Student: What surface does this antibody Fv cover on its target, brain-specific angiogenesis inhibitor 1-associated protein 2-like protein 1? Here are the starting sequences.

Target: GSHMKKQKVKTIFPHTAGSNKTLLSFAQGDVITLLIPEEKDGWLYGEHDVSKARGWFPSSYTKLLEE

Binder, VH and VL: VH: EVQLVESGGGLVQPGGSLRLSCAASGYTFTDYDINWVRQAPGKGLEWVGWIDPGNGETTYAADFKRRFTFSLDTSKSTAYLQMNSLRAEDTAVYYCAKEDPSESVPGIWLDVWGQGTLVTVSS VL: DIQMTQSPSSLSASVGDRVTITCSASQDIKKFLNWYQQKPGKAPKVLIYFASHLESGVPSRFSGSGSGTDFTLTISSLQPEDFATYYCQQAWDAPYTFGQGTKVEIK

Structure prediction before any mutation:
Amino acid sequence: GSHMKKQKVKTIFPHTAGSNKTLLSFAQGDVITLLIPEEKDGWLYGEHDVSKARGWFPSSYTKLLEE
Amino acid sequence: EVQLVESGGGLVQPGGSLRLSCAASGYTFTDYDINWVRQAPGKGLEWVGWIDPGNGETTYAADFKRRFTFSLDTSKSTAYLQMNSLRAEDTAVYYCAKEDPSESVPGIWLDVWGQGTLVTVSS
Amino acid sequence: DIQMTQSPSSLSASVGDRVTITCSASQDIKKFLNWYQQKPGKAPKVLIYFASHLESGVPSRFSGSGSGTDFTLTISSLQPEDFATYYCQQAWDAPYTFGQGTKVEIK
Repeated sequence: GSHMKKQKVKTIFPHTAGSNKTLLSFAQGDVITLLIPEEKDGWLYGEHDVSKARGWFPSSYTKLLEE
Repeated sequence: EVQLVESGGGLVQPGGSLRLSCAASGYTFTDYDINWVRQAPGKGLEWVGWIDPGNGETTYAADFKRRFTFSLDTSKSTAYLQMNSLRAEDTAVYYCAKEDPSESVPGIWLDVWGQGTLVTVSS
Repeated sequence: DIQMTQSPSSLSASVGDRVTITCSASQDIKKFLNWYQQKPGKAPKVLIYFASHLESGVPSRFSGSGSGTDFTLTISSLQPEDFATYYCQQAWDAPYTFGQGTKVEIK
């Protein structure tokens, strides 16, 4: 596609977005496809593999998924 | 040009009702939440709540849940604030404001505000 | 609800002074903190978002810093047009509460 190398991360803690709609909610063990190349101040932006929801999340709650 | 214009303010008796309008232009109305913020004369800003024009979801600050209702007319790119059981302490300028949840950084801020419409609740 | 407390409530300063306004949150809000400027009779205008990012068109003399619970808005060299009231707002969790405001007056 137009963007080479879509990186994925696996969540190692759950994250609940609460009422802030820009944040992504997930359970532990979920997979998120990154939609930005690098984190911003410890935050990543991505799309949840199952729900297809998009949002910001703490990079520290995830690990890079090895290919 | 992105623009929000409030209307519908005026003088109303305690216990009365009033509907405010927020007409949006210059952007895709359904893409961004509309927030309502009020400011009593000489006082600070108070967040009332927001409505998502894409799906109709709403959130209200606790003090307003039972008396204030947000609604939409997407065909007119307009949000409404229905205020019921008005009290003297509801006297304020009411603003609508567009959220800007940028994909560049986390967070939400209110990047475009209307000029405000004054609601006066008095006997 | 998250309480936002600004300090000071008002201040007077001379043109050219460095002005610092602080904002404290009652709980950790990470960097989800915005600053607005409001001039008399006008709607508020966003200056800074996500604690430190300057809105387009805002002069570079404005800056923001902080994370967690303590945040600062700085005007490096106060200008006559900076006479206004400044508000912080947390954007971590609804209700998205504002601080009580800081009125800046030019001597």

Tutor: It covers the target's loop around Ser19 to Leu23, plus Asp41 and two strand tryptophans, Trp43 and Trp56. Numbering is sequential along each chain, and residues without a VH or VL label belong to the target. All structures and binding effects here come from computation, not measurement.

Student: What does VH V105W, in CDR-H3, do?

Tutor: The modelled interaction gets stronger. VH Val105 offers a backbone hydrogen bond to Trp56, whereas the tryptophan lies against Lys40, whose long hydrocarbon stem plausibly suits a broad ring. VH Pro106 also reaches Lys40, and VL His53 bonds to Asp41, though VL Tyr96 loses its bond to Ser19. The mutation is kept.

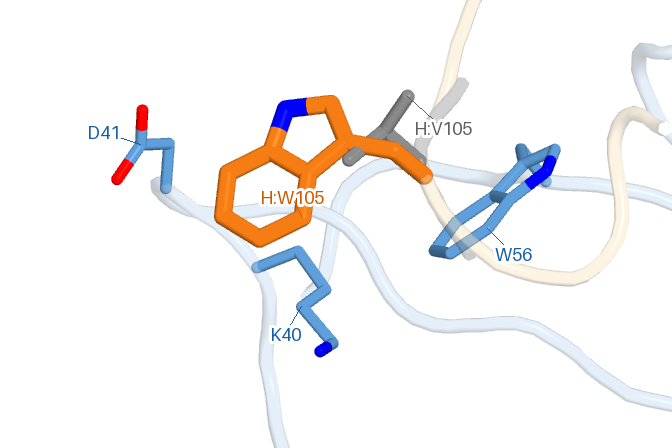
VH V105W beside Lys40, Asp41 and Trp56, with the old side chain gray, the new one orange and target residues blue. Only one of the repeated predictions is pictured each time, with dashes for its possible hydrogen bonds; the text goes by what most predictions agree on, which may be fewer bonds.

Student: And VL F50L, in CDR-L2?

Tutor: That is a far poorer predicted binder than the best design so far. VL Phe50 rests against Asp41 and Trp43, while leucine finds no lasting contact, and VL Trp92 loses Trp43 too. Being hydrophobic seems insufficient without the ring's reach, so phenylalanine stays.

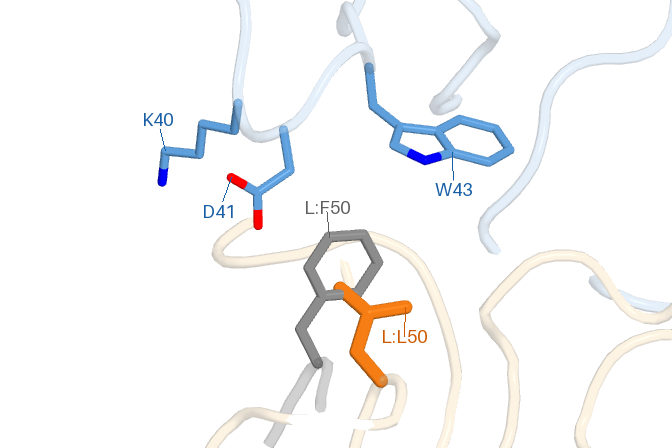
VL F50L with Lys40, Asp41 and Trp43.

Student: What about VH E103A with VL F50H?

Tutor: Predicted binding weakens, and both are dropped. VH Glu103 in CDR-H3 lies against Tyr45 and hydrogen-bonds to it; alanine only grazes Ile36 and Trp56. The smaller, more polar histidine just brushes Asp41 and Trp43. Either loss could be responsible.

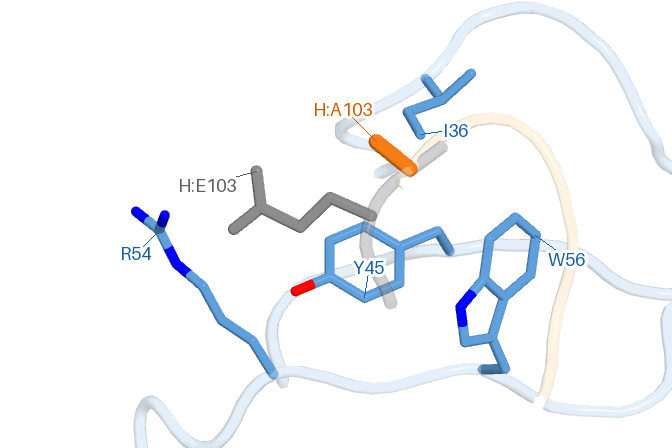
VH E103A with Ile36, Tyr45, Arg54 and Trp56.

Student: How does VL W92Y/Y96W, in CDR-L3, fare?

Tutor: It is a poorer predicted binder and is set aside. Tyrosine at VL 92 keeps Leu23 but gives up Trp43 and a backbone bond to Asn20. Tryptophan at VL 96 leans more fully on Asn20, which apparently does not compensate.

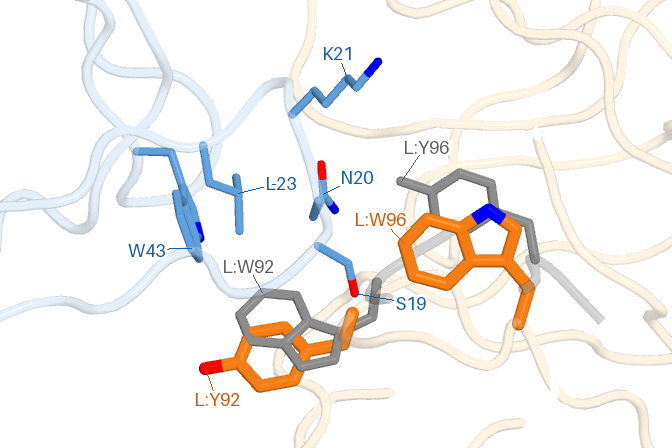
VL W92Y/Y96W with Ser19, Asn20, Lys21, Leu23 and Trp43.

Student: What happens with VH D33A/W105K?

Tutor: The modelled interaction gets much weaker. VH Asp33 in CDR-H1 forms a salt bridge with Lys21; alanine cannot, and the bridge from VH Asp52 goes as well. Lysine at VH 105 leaves Lys40, perhaps because like charges repel, and only skims Trp56. Neither mutation survives.

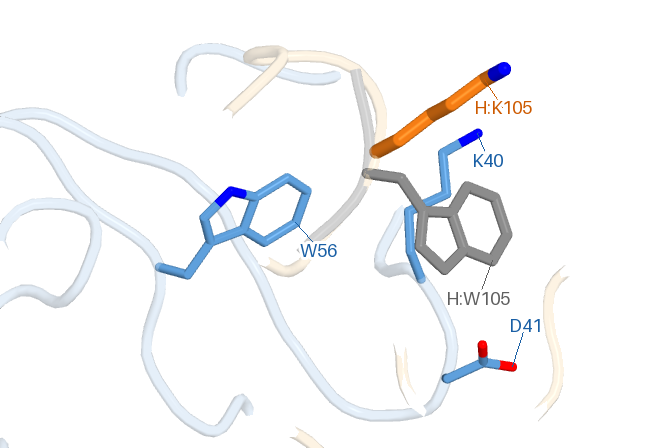
VH W105K with Lys40, Asp41 and Trp56.

Student: And VH D33R/D52Q, spanning CDR-H1 and CDR-H2?

Tutor: This variant is rejected as a much poorer predicted binder. Both salt bridges to Lys21 vanish: arginine puts a positive charge beside the lysine, and neutral glutamine hardly reaches it. That suggests Lys21 wants acidic partners.

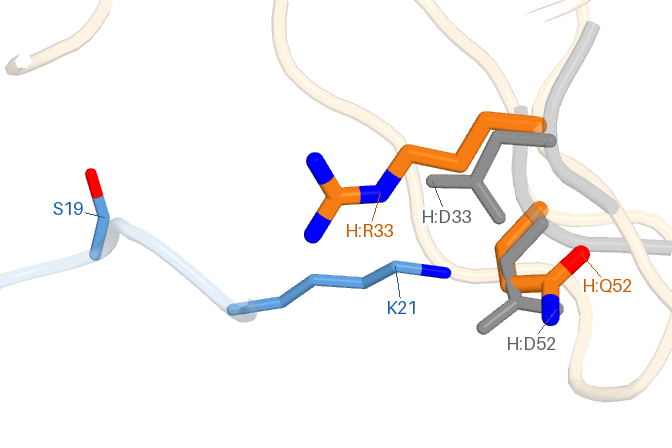
VH D33R/D52Q with Ser19 and Lys21.

Student: What comes of VH E103D with VL W92T?

Tutor: Computed binding weakens sharply, so both are discarded. The shorter aspartate still touches Tyr45 but loses the hydrogen bond. Threonine, far smaller than tryptophan, abandons Leu23 and Trp43 and only grazes Ala17 and Asn20. Uncovering that hydrophobic patch may matter, but the effects cannot be separated.

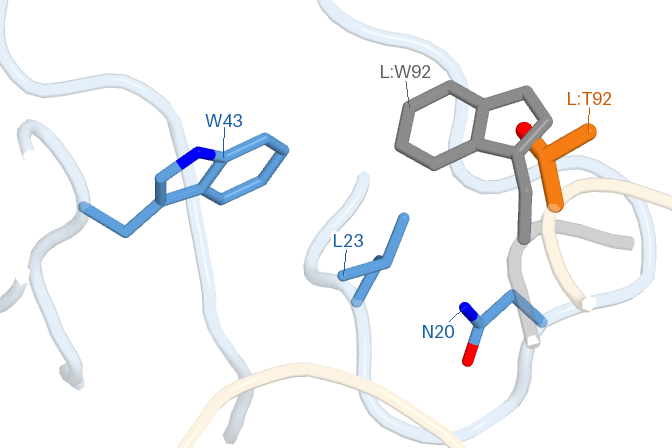
VL W92T with Asn20, Leu23 and Trp43.

Student: What about VH P106S, in CDR-H3?

Tutor: The modelled interaction is far weaker, and proline stays. Its ring nestles against Lys40, Trp43 and Trp56. With serine, no reliable binding arrangement emerges, so the new contacts are unknown. Proline probably both fits the aromatic surface and stiffens its own loop.

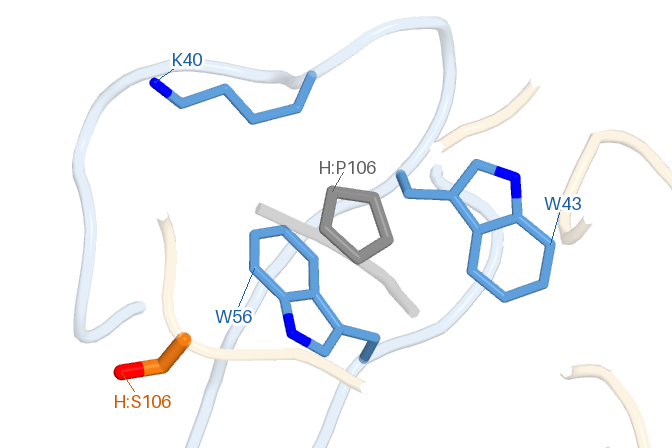
VH P106S, laid onto the earlier design's pose, with Lys40, Trp43 and Trp56.

Student: How does VL W92Y/A94Y do?

Tutor: It is a better predicted binder and becomes the best design so far. VL Tyr94 keeps alanine's backbone bond to Ser19, lies along Ser19 and Asn20, and hydrogen-bonds to the Lys21 backbone. VL Tyr92 loses Trp43 but holds Leu23, bonds to Gly18, and pairs backbone to backbone with Ser19 and Asn20. W92Y also appeared in a losing pair, which points toward VL Tyr94 without isolating it.

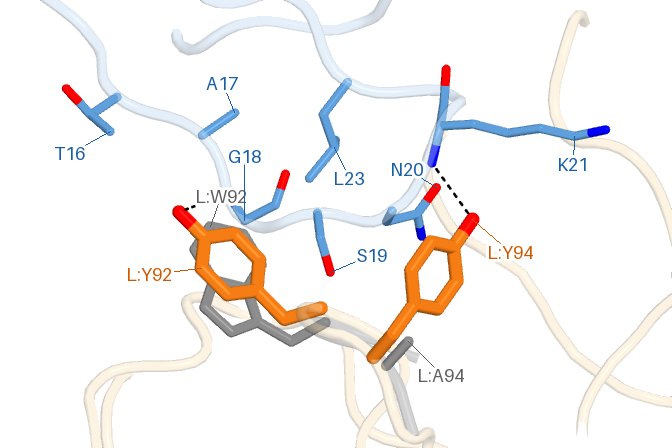
VL W92Y/A94Y with the loop from Thr16 to Leu23.

Student: And VL K30Y, in CDR-L1?

Tutor: Predicted binding is about the same, so lysine remains. Both side chains rest on Trp43. Tyrosine adds a hydrogen bond to Tyr61, but VL Tyr92 loses its backbone bond to Ser19, and the two changes may cancel.

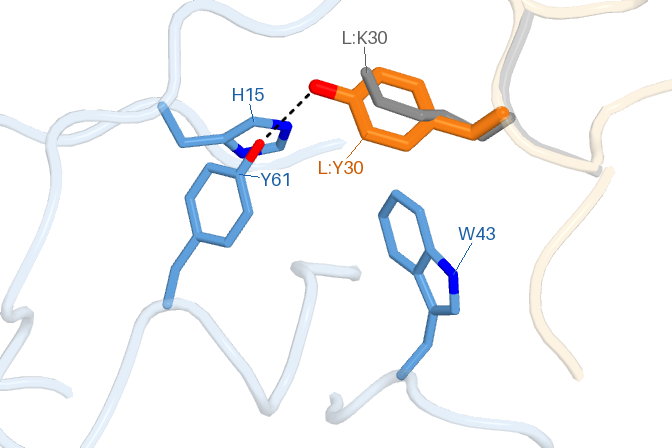
VL K30Y with His15, Trp43 and Tyr61.

Student: What does VL Y94F/Y96F do?

Tutor: The modelled interaction gets weaker, and the tyrosines stay. Without its hydroxyl, VL 94 keeps Ser19 but loses the Lys21 backbone bond and its contact with Asn20. VL Phe96 still lies against Asn20, while VL Tyr92 loses its backbone bond to Ser19. This polar loop seems to reward a ring that can hydrogen-bond, though both hydroxyls go together.

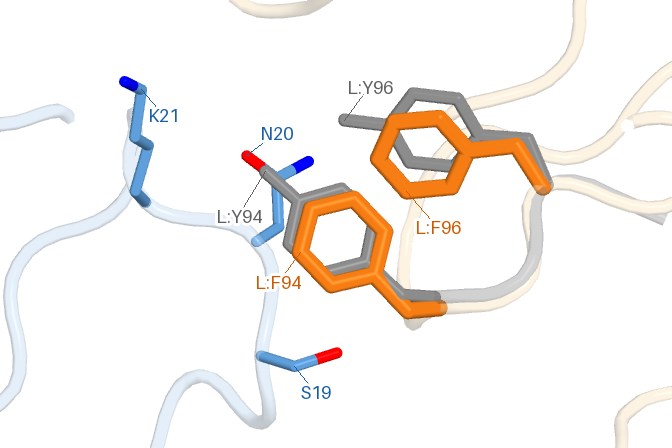
VL Y94F/Y96F with Ser19, Asn20 and Lys21.

Student: What about VL A91G, in CDR-L3?

Tutor: There is no real change in predicted binding, and alanine is retained. VL 91 bonds to Asn20 through its backbone, which glycine does equally well. Elsewhere, VH Ser102 loses a backbone bond to Trp56 at no evident cost.

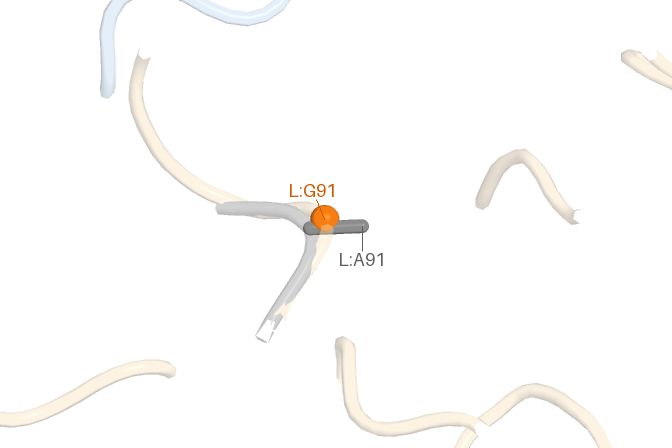
VL A91G, with no target residue near enough to be drawn.

Student: And VH S102I with VL H53G?

Tutor: The modelled interaction holds roughly level, so neither is adopted. Isoleucine in CDR-H3 keeps serine's backbone bond to Trp56 and adds contact with Thr22. Glycine in CDR-L2 forfeits histidine's bond to Asp41, which VH Trp105 now touches. Gains may offset losses.

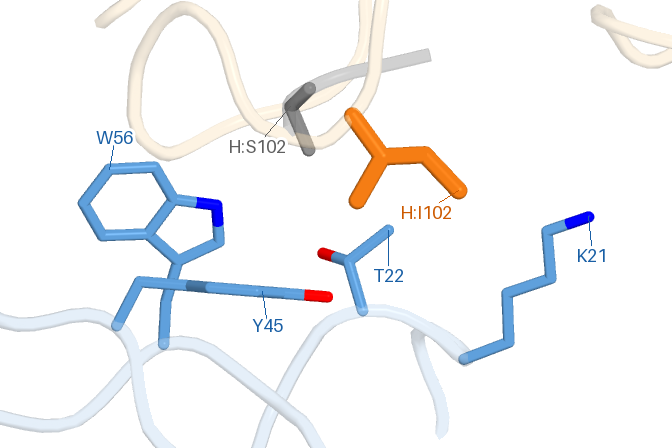
VH S102I with Lys21, Thr22, Tyr45 and Trp56.

Student: How does VH D100L with VL Y92W fare?

Tutor: The modelled interaction strengthens, and both are carried forward. The restored tryptophan gives up the hydrogen bond to Gly18 but spans Ala17, Gly18, Leu23 and Trp43, keeping the backbone bonds to Ser19 and Asn20. VL Tyr96 gains a bond to Asn20. Neither residue at VH 100, in CDR-H3, steadily touches the target, so contacts cannot explain any part it plays.

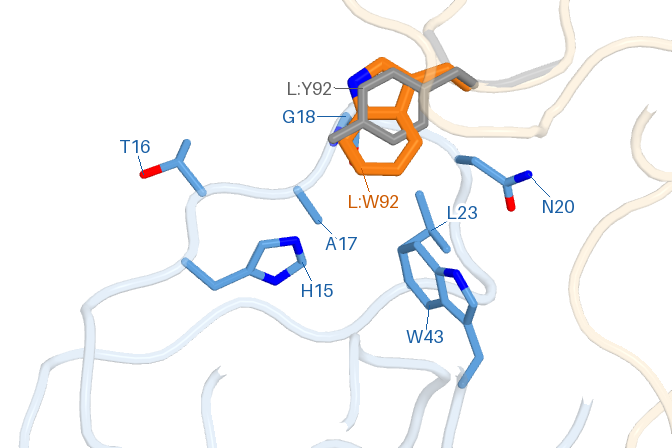
VL Y92W with His15, Thr16, Ala17, Gly18, Asn20, Leu23 and Trp43.

Student: What happens with VH S104M and VL F32N?

Tutor: That makes a far poorer predicted binder, and both are dropped. Beforehand, VL Phe32 in CDR-L1 covers Leu23 and Trp43, while VH Ser104 in CDR-H3 just brushes Lys40 and Trp56. The variant has no dependable modelled placement. Small, polar asparagine would suit the hydrophobic patch badly, but methionine could also crowd the interface.

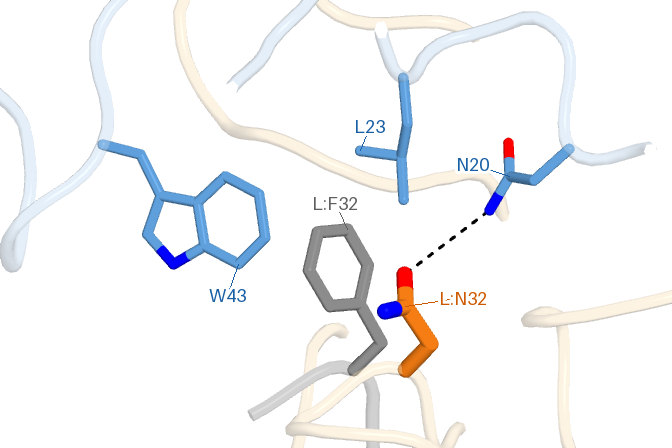
VL F32N with Asn20, Leu23 and Trp43.

Student: And VH S102L/P106K?

Tutor: Predicted binding is much weaker, so neither is kept. Lysine replaces none of proline's contacts with Lys40, Trp43 and Trp56. Leucine's backbone bonds to Tyr45 instead of Trp56, and VH Glu103 slips off Tyr45. This fits the earlier loss of proline, although leucine may contribute.

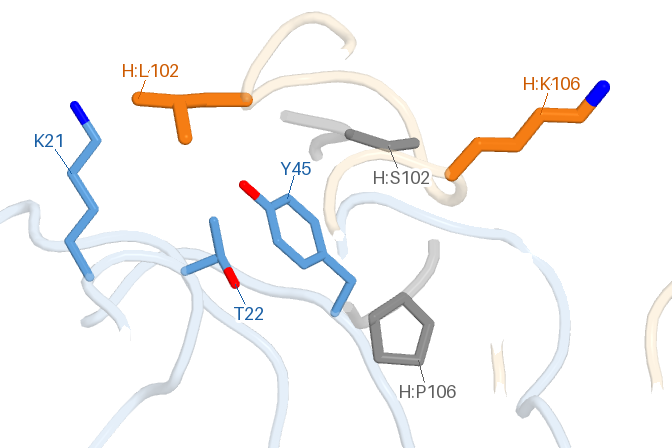
VH S102L/P106K with Lys21, Thr22 and Tyr45, the old binder laid onto the new pose.

Student: Which design is best overall?

Tutor: The one with VH D100L/V105W and VL A94Y, with VL 92 back at tryptophan. It is a far better predicted binder than the start, with a confidently modelled interface.

Final sequences: VH: EVQLVESGGGLVQPGGSLRLSCAASGYTFTDYDINWVRQAPGKGLEWVGWIDPGNGETTYAADFKRRFTFSLDTSKSTAYLQMNSLRAEDTAVYYCAKELPSESWPGIWLDVWGQGTLVTVSS VL: DIQMTQSPSSLSASVGDRVTITCSASQDIKKFLNWYQQKPGKAPKVLIYFASHLESGVPSRFSGSGSGTDFTLTISSLQPEDFATYYCQQAWDYPYTFGQGTKVEIK

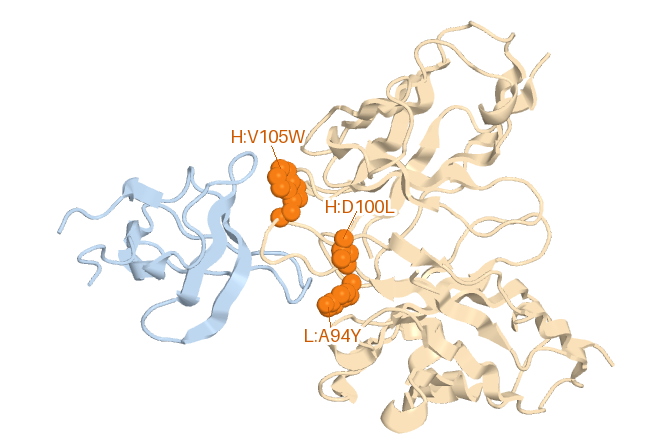
The final complex, with the target pale blue, the binder pale orange and side chains that differ from the start as orange spheres.

Student: So what does this target want from a binder?

Tutor: The predictions favor rings over its hydrophobic surface: VL Phe32 and Trp92 on Leu23 and Trp43, VL Phe50 on Asp41 and Trp43, VH Pro106 against both tryptophans, and VH Trp105 along Lys40. For the polar parts, they favor VH Asp33 and Asp52 at Lys21, VH Glu103 at Tyr45, and tyrosines at VL 94 and 96 along Ser19 and Asn20. VL 30 and 91 tolerate the alternatives tried.

The single mutations most firmly support VH Trp105, VH Pro106 and VL Phe50; the other preferences rest on paired mutations. The predictions advise against replacing those rings with smaller or more flexible side chains, stripping the tyrosine hydroxyls, or placing positive charge beside Lys21 or Lys40.